Nanobody replacements against a YdhG-like domain protein

A glutamate stood out at this site, a charged side chain amid the leucines and valine of a helical face. The target was a YdhG-like domain-containing protein from Bacteroidota, and the binder was a 123-residue nanobody.

Target sequence: MTPPSQLDQFLASYDEQIIYNALVLRELVISTLPDITEQIDVSAKMIAYCYGNKYAELICVIIPSKKGLKLGFNRGTSLPDPNGLLKGTGKISRYVEIKKTEDIQDPAVKVLIEEGLKLYREQITK

Starting nanobody: QVQLVESGGGLVQAGGSLRLSCAASGAPISTYLMTWFRQAPGKEREFVAAVFTRDGSTTYLPSVKGRFTISRDNAKNTVYLQMSSLKPEDTAVYYCGGVNVALLGSPGDFIYWGQGTQVTVSS

Here is the predicted structure of the unmutated complex.
């Protein structure tokens, strides 16, 4: 028997619709962010996307739960959000709720990911 | 228009094997996230397997991993689900799905579903 991949094992405890939406959202993130590093963080229960190995360099995270799926932004308060997609009460972090697969199609979601990359690049530019 | 047509379902004894096919028309599937779902009577639709566009990697429902294999043949524009060691609990209508990854975050239709093929596993 082939051992499960780390992604399969991470997602195994969630409902099938949440698994599917996470996989579709993952395709959006990876296709939007060139050469991005993916890290499964089992203890934080998230899939982290960053350039490099440090959470301070995060672009976004996928956070499944028993009730749904979130696309998180570590510095979400610094992102333009003209369509009002960002939720949350954290000091600087925000998230987009993904309740159905069609939410991932909304162009505003991809734009937020692109703005996260732009913010990162501005922070590292000398 | 992209159309997905499943075939290869049928009746099989427990422990047996089937190979499902999903023939795509209207666009090449090389840029698609291709998936299989299943739905037993009275139950919610259940994810079974996916094959990703970027690296061809696969992911599976834990209860089928090691027994089912998803694969794609871009030359035939077809996705397969090879099922082995079948159990009565695998009885369901199996649906092929596709997501055009190039269109994620853009307007337009990007999710496509087939009509399904019945798999029945007898004990």

That glutamate was target E27 (numbering is sequential along each chain, with no antibody scheme), and all three binder CDRs met around it. The framework lay against target D8, E16 and Y20, while CDR3 reached target Q105. Structures and outcomes alike were computed, with nothing measured in a laboratory. Each design was compared with the parent sequence, meaning the best one so far.

1. For L33F+F110V+I111V, predicted binding weakened relative to the parent sequence. Binder L33 in CDR1 had rested on target V24 and E27, while F110 and I111 in CDR3 lay against target Q105 and T101, respectively. The variant could not be placed reliably, so crowding by phenylalanine and loss of surface from the valines both remained possible explanations.

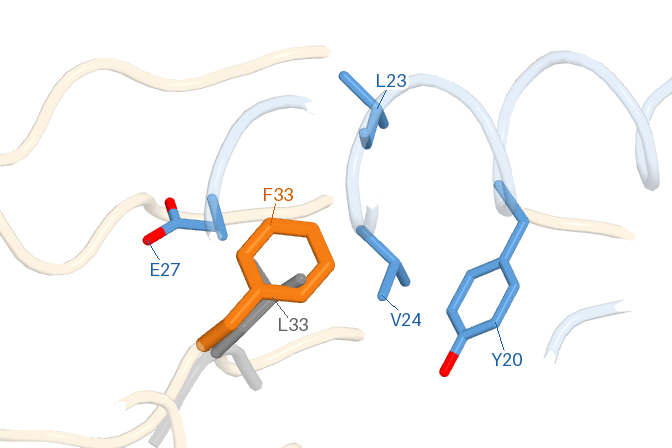
L33F beside target Y20, L23, V24 and E27, with the old side chain gray, the new one orange and the target residues blue. These views use one predicted model apiece and draw its polar contacts as dashes; the discussion ignores those that don't recur across predictions.

2. Modelled engagement of the target by F52D+G105R+G108T waned. Binder F52 in CDR2 had covered target L23 and E27, and both CDR3 glycines lay near target Q105, with G108 making a backbone hydrogen bond. No dependable pose emerged. Aspartate may have been repelled by target E27, or the larger CDR3 side chains may have disturbed the loop.

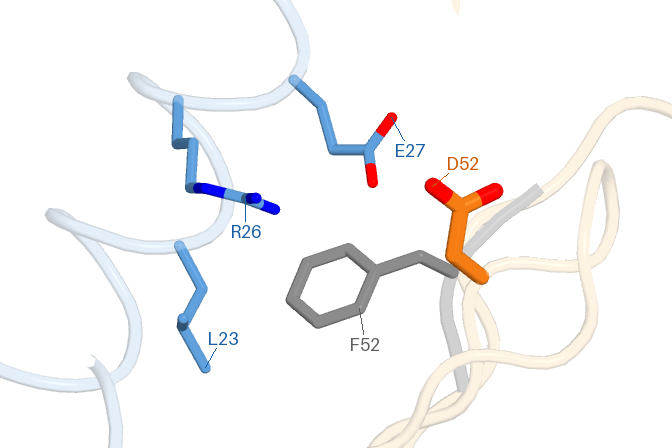
F52D laid onto the earlier design's pose, with target L23, R26 and E27.

3. D109N, computed against the parent sequence, was positive for binding and was carried forward. This CDR3 aspartate had only grazed target Q105, and asparagine made no persistent contact, so the contacts did not explain the gain. Removing a negative charge at almost constant size may have helped the loop approach a site bearing several acidic residues.

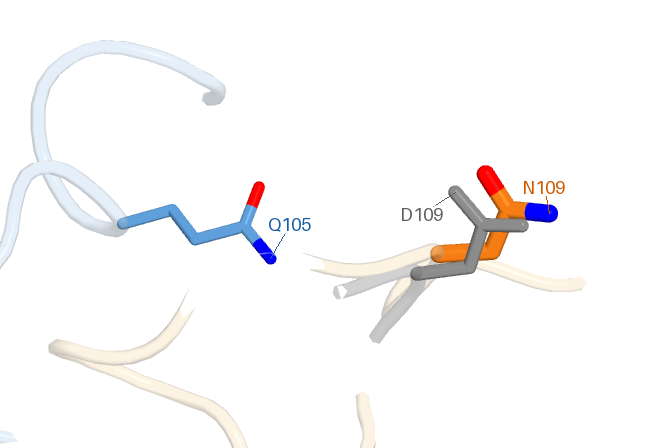
D109N with target Q105.

4. Swapped into the parent sequence, T53S+D55K+S106R impaired predicted binding. Binder T53 in CDR2 had both leaned on and hydrogen-bonded to target E27, binder S106 in CDR3 had made backbone hydrogen bonds with target Q105, and binder D55 had no regular partner. Two bonded positions thus changed at once, and without a trustworthy pose the loss could not be assigned.

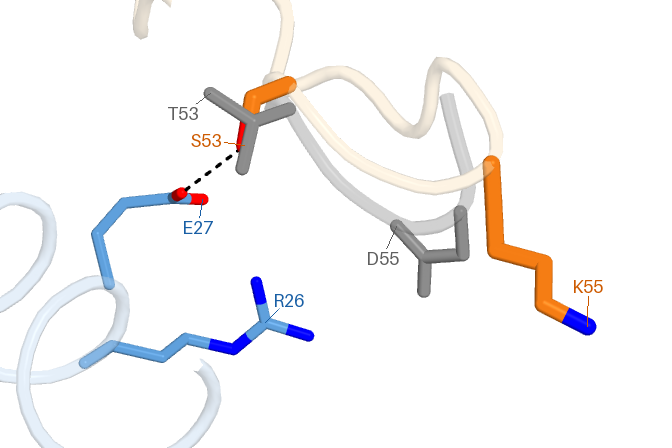
T53S and D55K with target R26 and E27.

5. Incorporating L33Y+S57Y+L104I was predicted to reduce affinity sharply. Binder L33 and the CDR3 residue L104 had together covered target L23, V24, E27 and L28, while binder S57 in CDR2 just brushed target R26. The variant found no convincing placement. Two new aromatic rings and a shifted branch point could each have spoiled the fit against the helix.

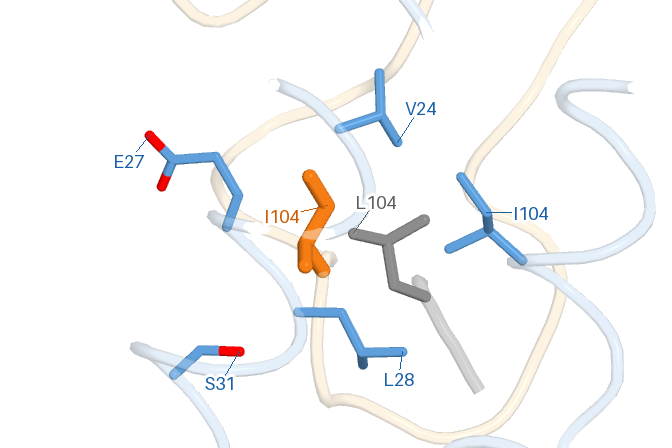
L104I with target V24, E27, L28, S31 and I104.

6. When F52T+T53W+G108E was introduced, predicted binding improved greatly, and this became the parent sequence. Binder F52 had spanned target L7, L23, R26 and E27, whereas threonine only skimmed the last two. Binder W53 retained a hydrogen bond to target E27, and binder E108 lost the glycine's backbone bond to target Q105. Elsewhere, framework F47 and L61 gained contact with target Y20 and E16, although some contacts with target D8 and V24 disappeared. A smaller residue at 52 may have let the framework settle closer, but no replacement was isolated.

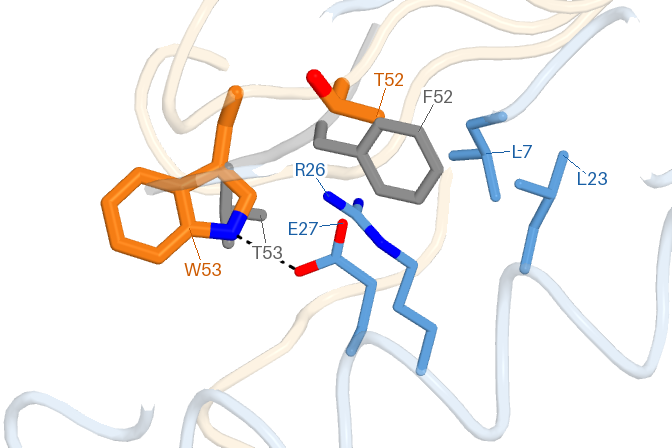
F52T and T53W with target L7, L23, R26 and E27.

7. For L33Y alone, computed binding was greatly weakened. The leucine had nestled against target L23, V24 and E27, and with tyrosine the nanobody had no reliable pose. This replacement was enough to produce a loss like that in design 5, probably because a long, rigid phenol did not fit a space suited to leucine.

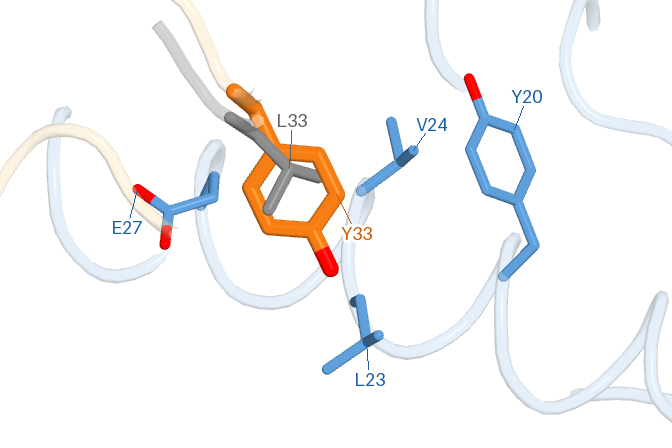
L33Y with target Y20, L23, V24 and E27.

8. Predicted engagement by L33N+S106N+P107I waned severely. In CDR3, binder S106 had made only glancing contact with target Q105, and binder P107 had no stable partner. The variant's placement was uncertain. Polar asparagine at 33 would be a poor match for target L23 and V24, though removing the proline could also have loosened the loop.

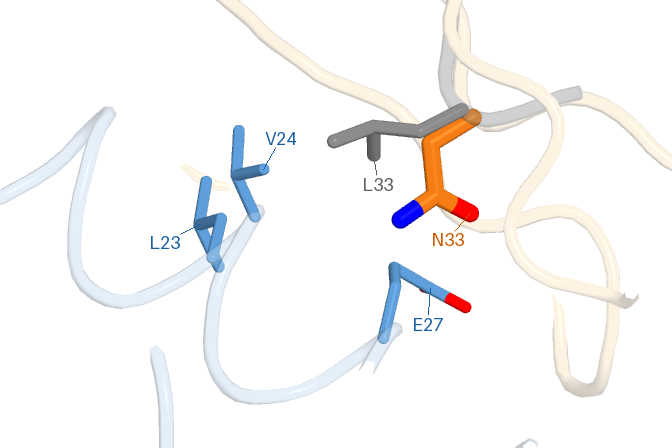
L33N laid onto the earlier design's pose, with target L23, V24 and E27.

9. The computed outcome for T52D+E108G+N109D was strongly negative for binding. None of the three old side chains had more than a light touch on the target, yet the variant lacked a credible pose. Charge was a plausible cause, since one aspartate occupied a position near target E27 and the other reversed the favorable replacement of design 3.

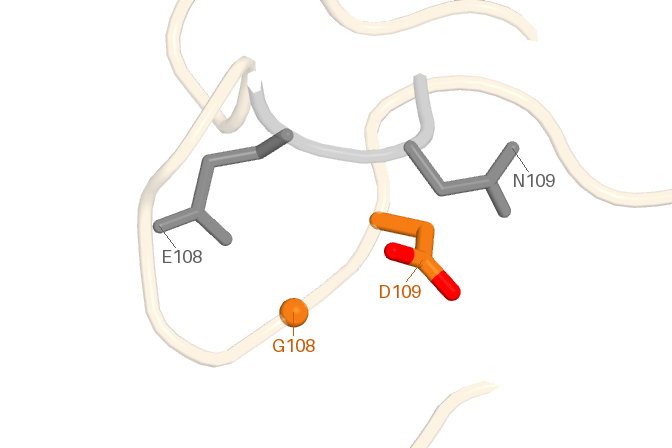
N109D and E108G laid onto the earlier design's pose, with no target residue close enough to be drawn.

10. Placed in the parent sequence, W53R+R54E+F110L impaired modelled binding. Binder R53 formed a salt bridge with target E27, while position 54 lost its own bridge to that residue but stayed against target I30. Binder L110 still met target Q105, and binder D55 gained a bridge to target R26. The new ion pairs apparently did not make up for losing two aromatic rings and putting an acid near target E27.

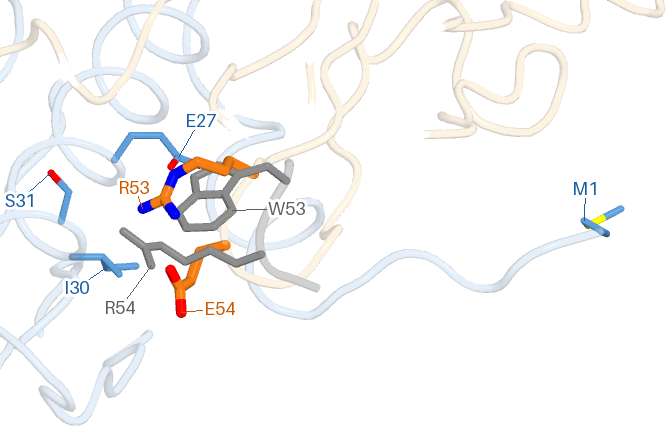
R54E and W53R with target M1, E27, I30 and S31.

11. Incorporating T52S+S57L+N109P was predicted to boost affinity, and all three replacements were kept. Binder S52 hydrogen-bonded to target R26, which threonine had scarcely reached, and binder L57 lay on target L7 where serine had met target P4. Binder W53 now spread over target E27 and I30, exchanging its earlier hydrogen bond to E27 for a backbone one. Binder P109 had no lasting contact and may have stiffened CDR3. Better seating of CDR2 seemed a likely contributor, though the effects could not be separated.

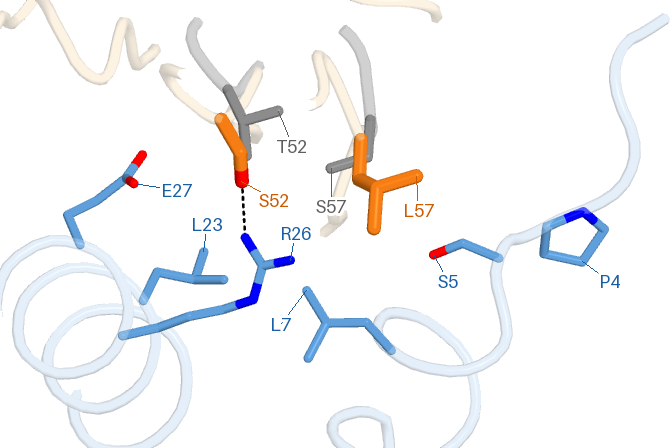
S57L and T52S with target P4, S5, L7, L23, R26 and E27.

12. When Y32F+L57S+L104I was introduced, predicted binding declined steeply. Position 32 in CDR1 had no steady contact either way, and binder I104 still covered target E27 and L28. Serine at 57, however, hardly reached target L7, and binder W53 lost its packing and backbone bond with target E27. This suggested, without proving, that the leucine at 57 helped anchor CDR2.

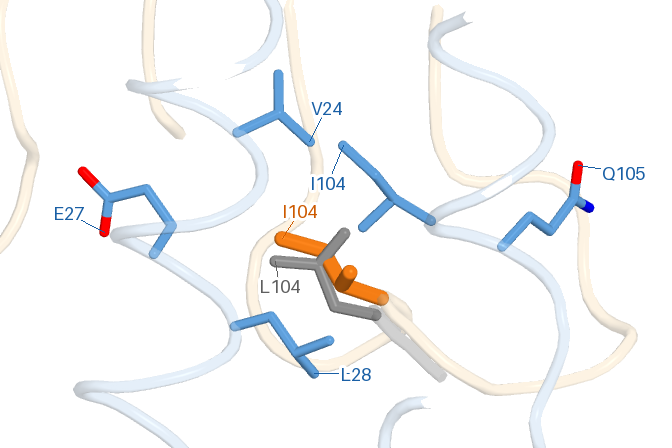
L104I with target V24, E27, L28, I104 and Q105.

13. For A50P, predicted binding was much weaker than in the parent sequence. This CDR2 alanine had barely met target L23. Proline pressed against it, but the pose shifted, separating binder L33, F37 and E46 from target E27, Y20 and E16, respectively. New contacts, including a salt bridge from binder R54 to target E27, did not compensate. Proline's ring and missing amide hydrogen may have distorted the strand beneath the interface.

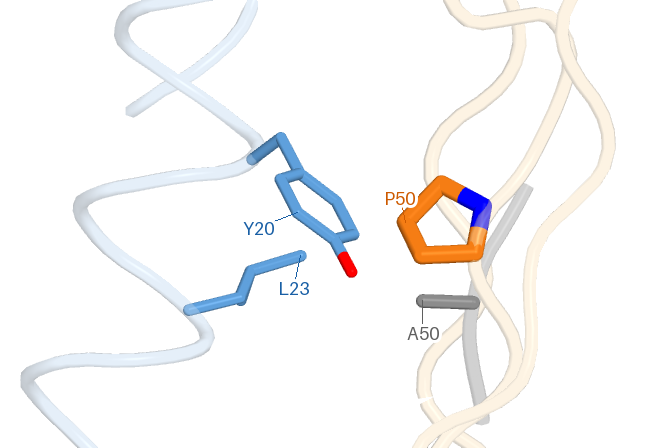
A50P with target Y20 and L23.

14. Modelled engagement by the P109D variant waned sharply. Neither residue held a contact with the target, and the visible changes lay elsewhere: binder S52 switched its hydrogen bond from target R26 to E27, and binder W53 left target I30 and S31. The effect therefore seemed indirect. Together with design 3, it argued against aspartate here, perhaps with an added cost from losing proline's rigidity.

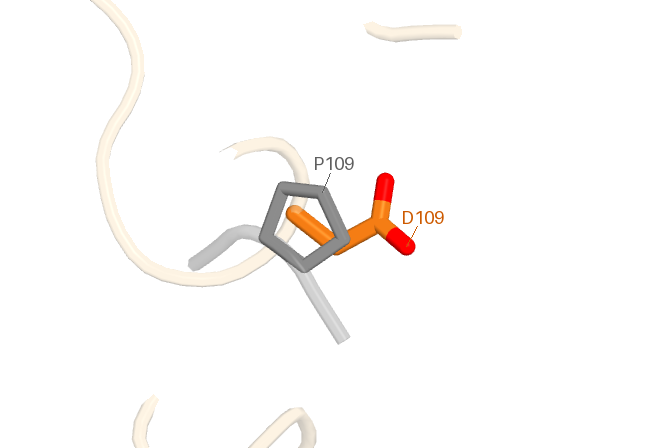
P109D, with no target residue close enough to be drawn.

15. S52T+L57S+P109D, computed against the parent sequence, was strongly negative for binding. The binder lost the hydrogen bond from 52 to target R26, the contact from 57 to target L7, and the packing of W53 against target E27 and I30. Binder D109 did hydrogen-bond to target Q105, but that bond evidently could not offset the combined cost of the aspartate and a looser CDR2.

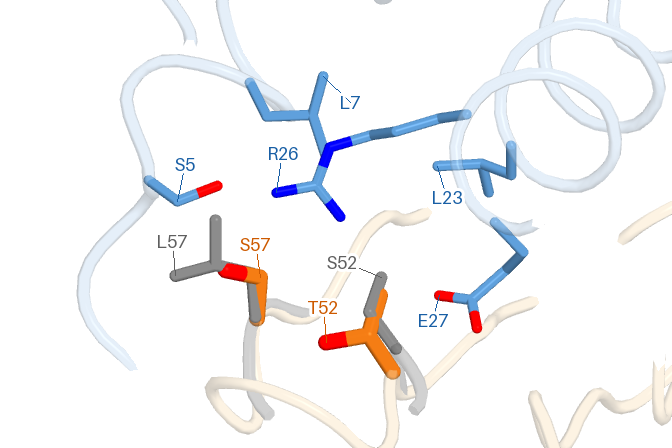
S52T and L57S with target S5, L7, L23, R26 and E27.

16. Swapping in L104I+P107R+I111D left predicted binding about the same, and the parent sequence was retained. Binder R107 made a backbone hydrogen bond with target Q105, formed a salt bridge with target D106 and lay against the target's own P107. Binder I104 added target V24 to its contacts, position 111 stayed peripheral, and binder R54 left target I30. Gains and losses may have cancelled, or the new contacts may have been worth little.

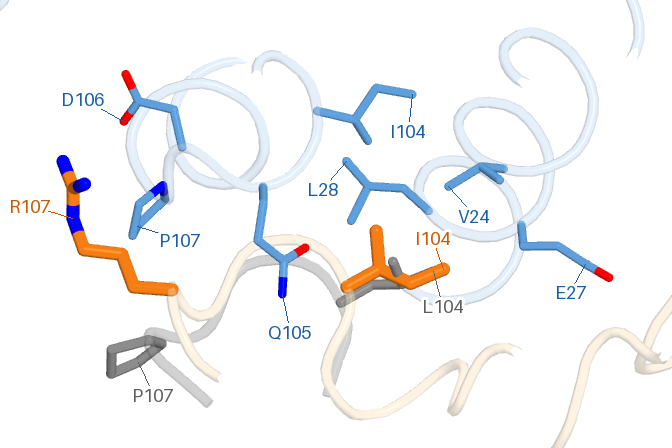
Binder L104I and P107R with target V24, E27, L28, I104, Q105, D106 and P107.

17. Incorporating P28T+N100D+L104I was predicted to reduce affinity. Binder positions 28 in CDR1 and 100 in CDR3 had no consistent contact before or after, and binder I104 remained on target E27 and L28. Binder W53 nevertheless lost its packing against target E27, I30 and S31. Altered loop shape or added negative charge might have been responsible, but the local contacts gave no answer.

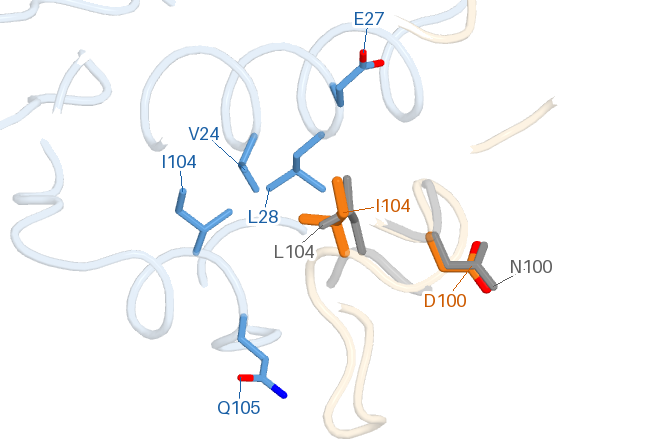
L104I and N100D with target V24, E27, L28, I104 and Q105.

The best sequence overall was design 11, which differed from the start by F52S+T53W+S57L+G108E+D109P. It was predicted to bind far better than the starting nanobody, with a confidently modelled interface.

Final nanobody: QVQLVESGGGLVQAGGSLRLSCAASGAPISTYLMTWFRQAPGKEREFVAAVSWRDGLTTYLPSVKGRFTISRDNAKNTVYLQMSSLKPEDTAVYYCGGVNVALLGSPEPFIYWGQGTQVTVSS

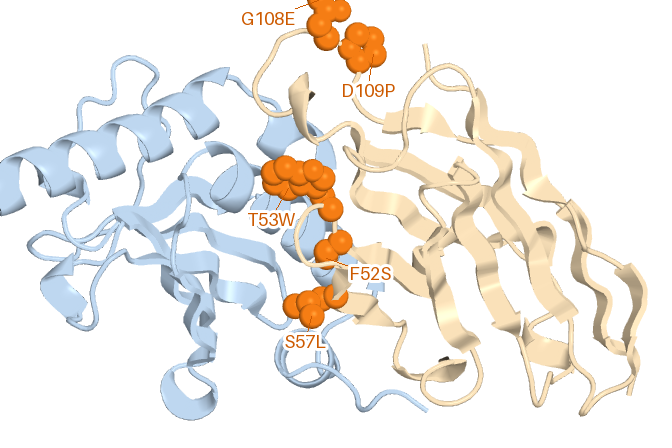
The whole final complex, with the target pale blue, the binder pale orange and the side chains that differ from the start as orange spheres.

The predictions favored a binder that covered the target helix from Y20 to S31 with closely fitting, mostly nonpolar side chains. Binder F37 and F47 met target Y20, leucine at 33 fitted target L23, V24 and E27, and leucine at 104 covered target E27 and L28. In CDR2, the preferred combination was a small hydrogen-bonding residue at 52 for target R26, tryptophan at 53 across target E27, I30 and S31, and leucine at 57 for target L7. Around this core, binder D55 and K65 formed salt bridges with target R26 and D8, and CDR3 made backbone hydrogen bonds with target Q105, helped indirectly by an uncharged residue at 109.

The clearest things to avoid, each predicted from a single replacement, were tyrosine at 33, proline at 50 and aspartate at 109. Phenylalanine or asparagine at 33, aspartate at 52 and a return to serine at 57 also fared poorly, though they were tried only alongside other replacements. Designs that added salt bridges at 53 or 107 brought no predicted gain.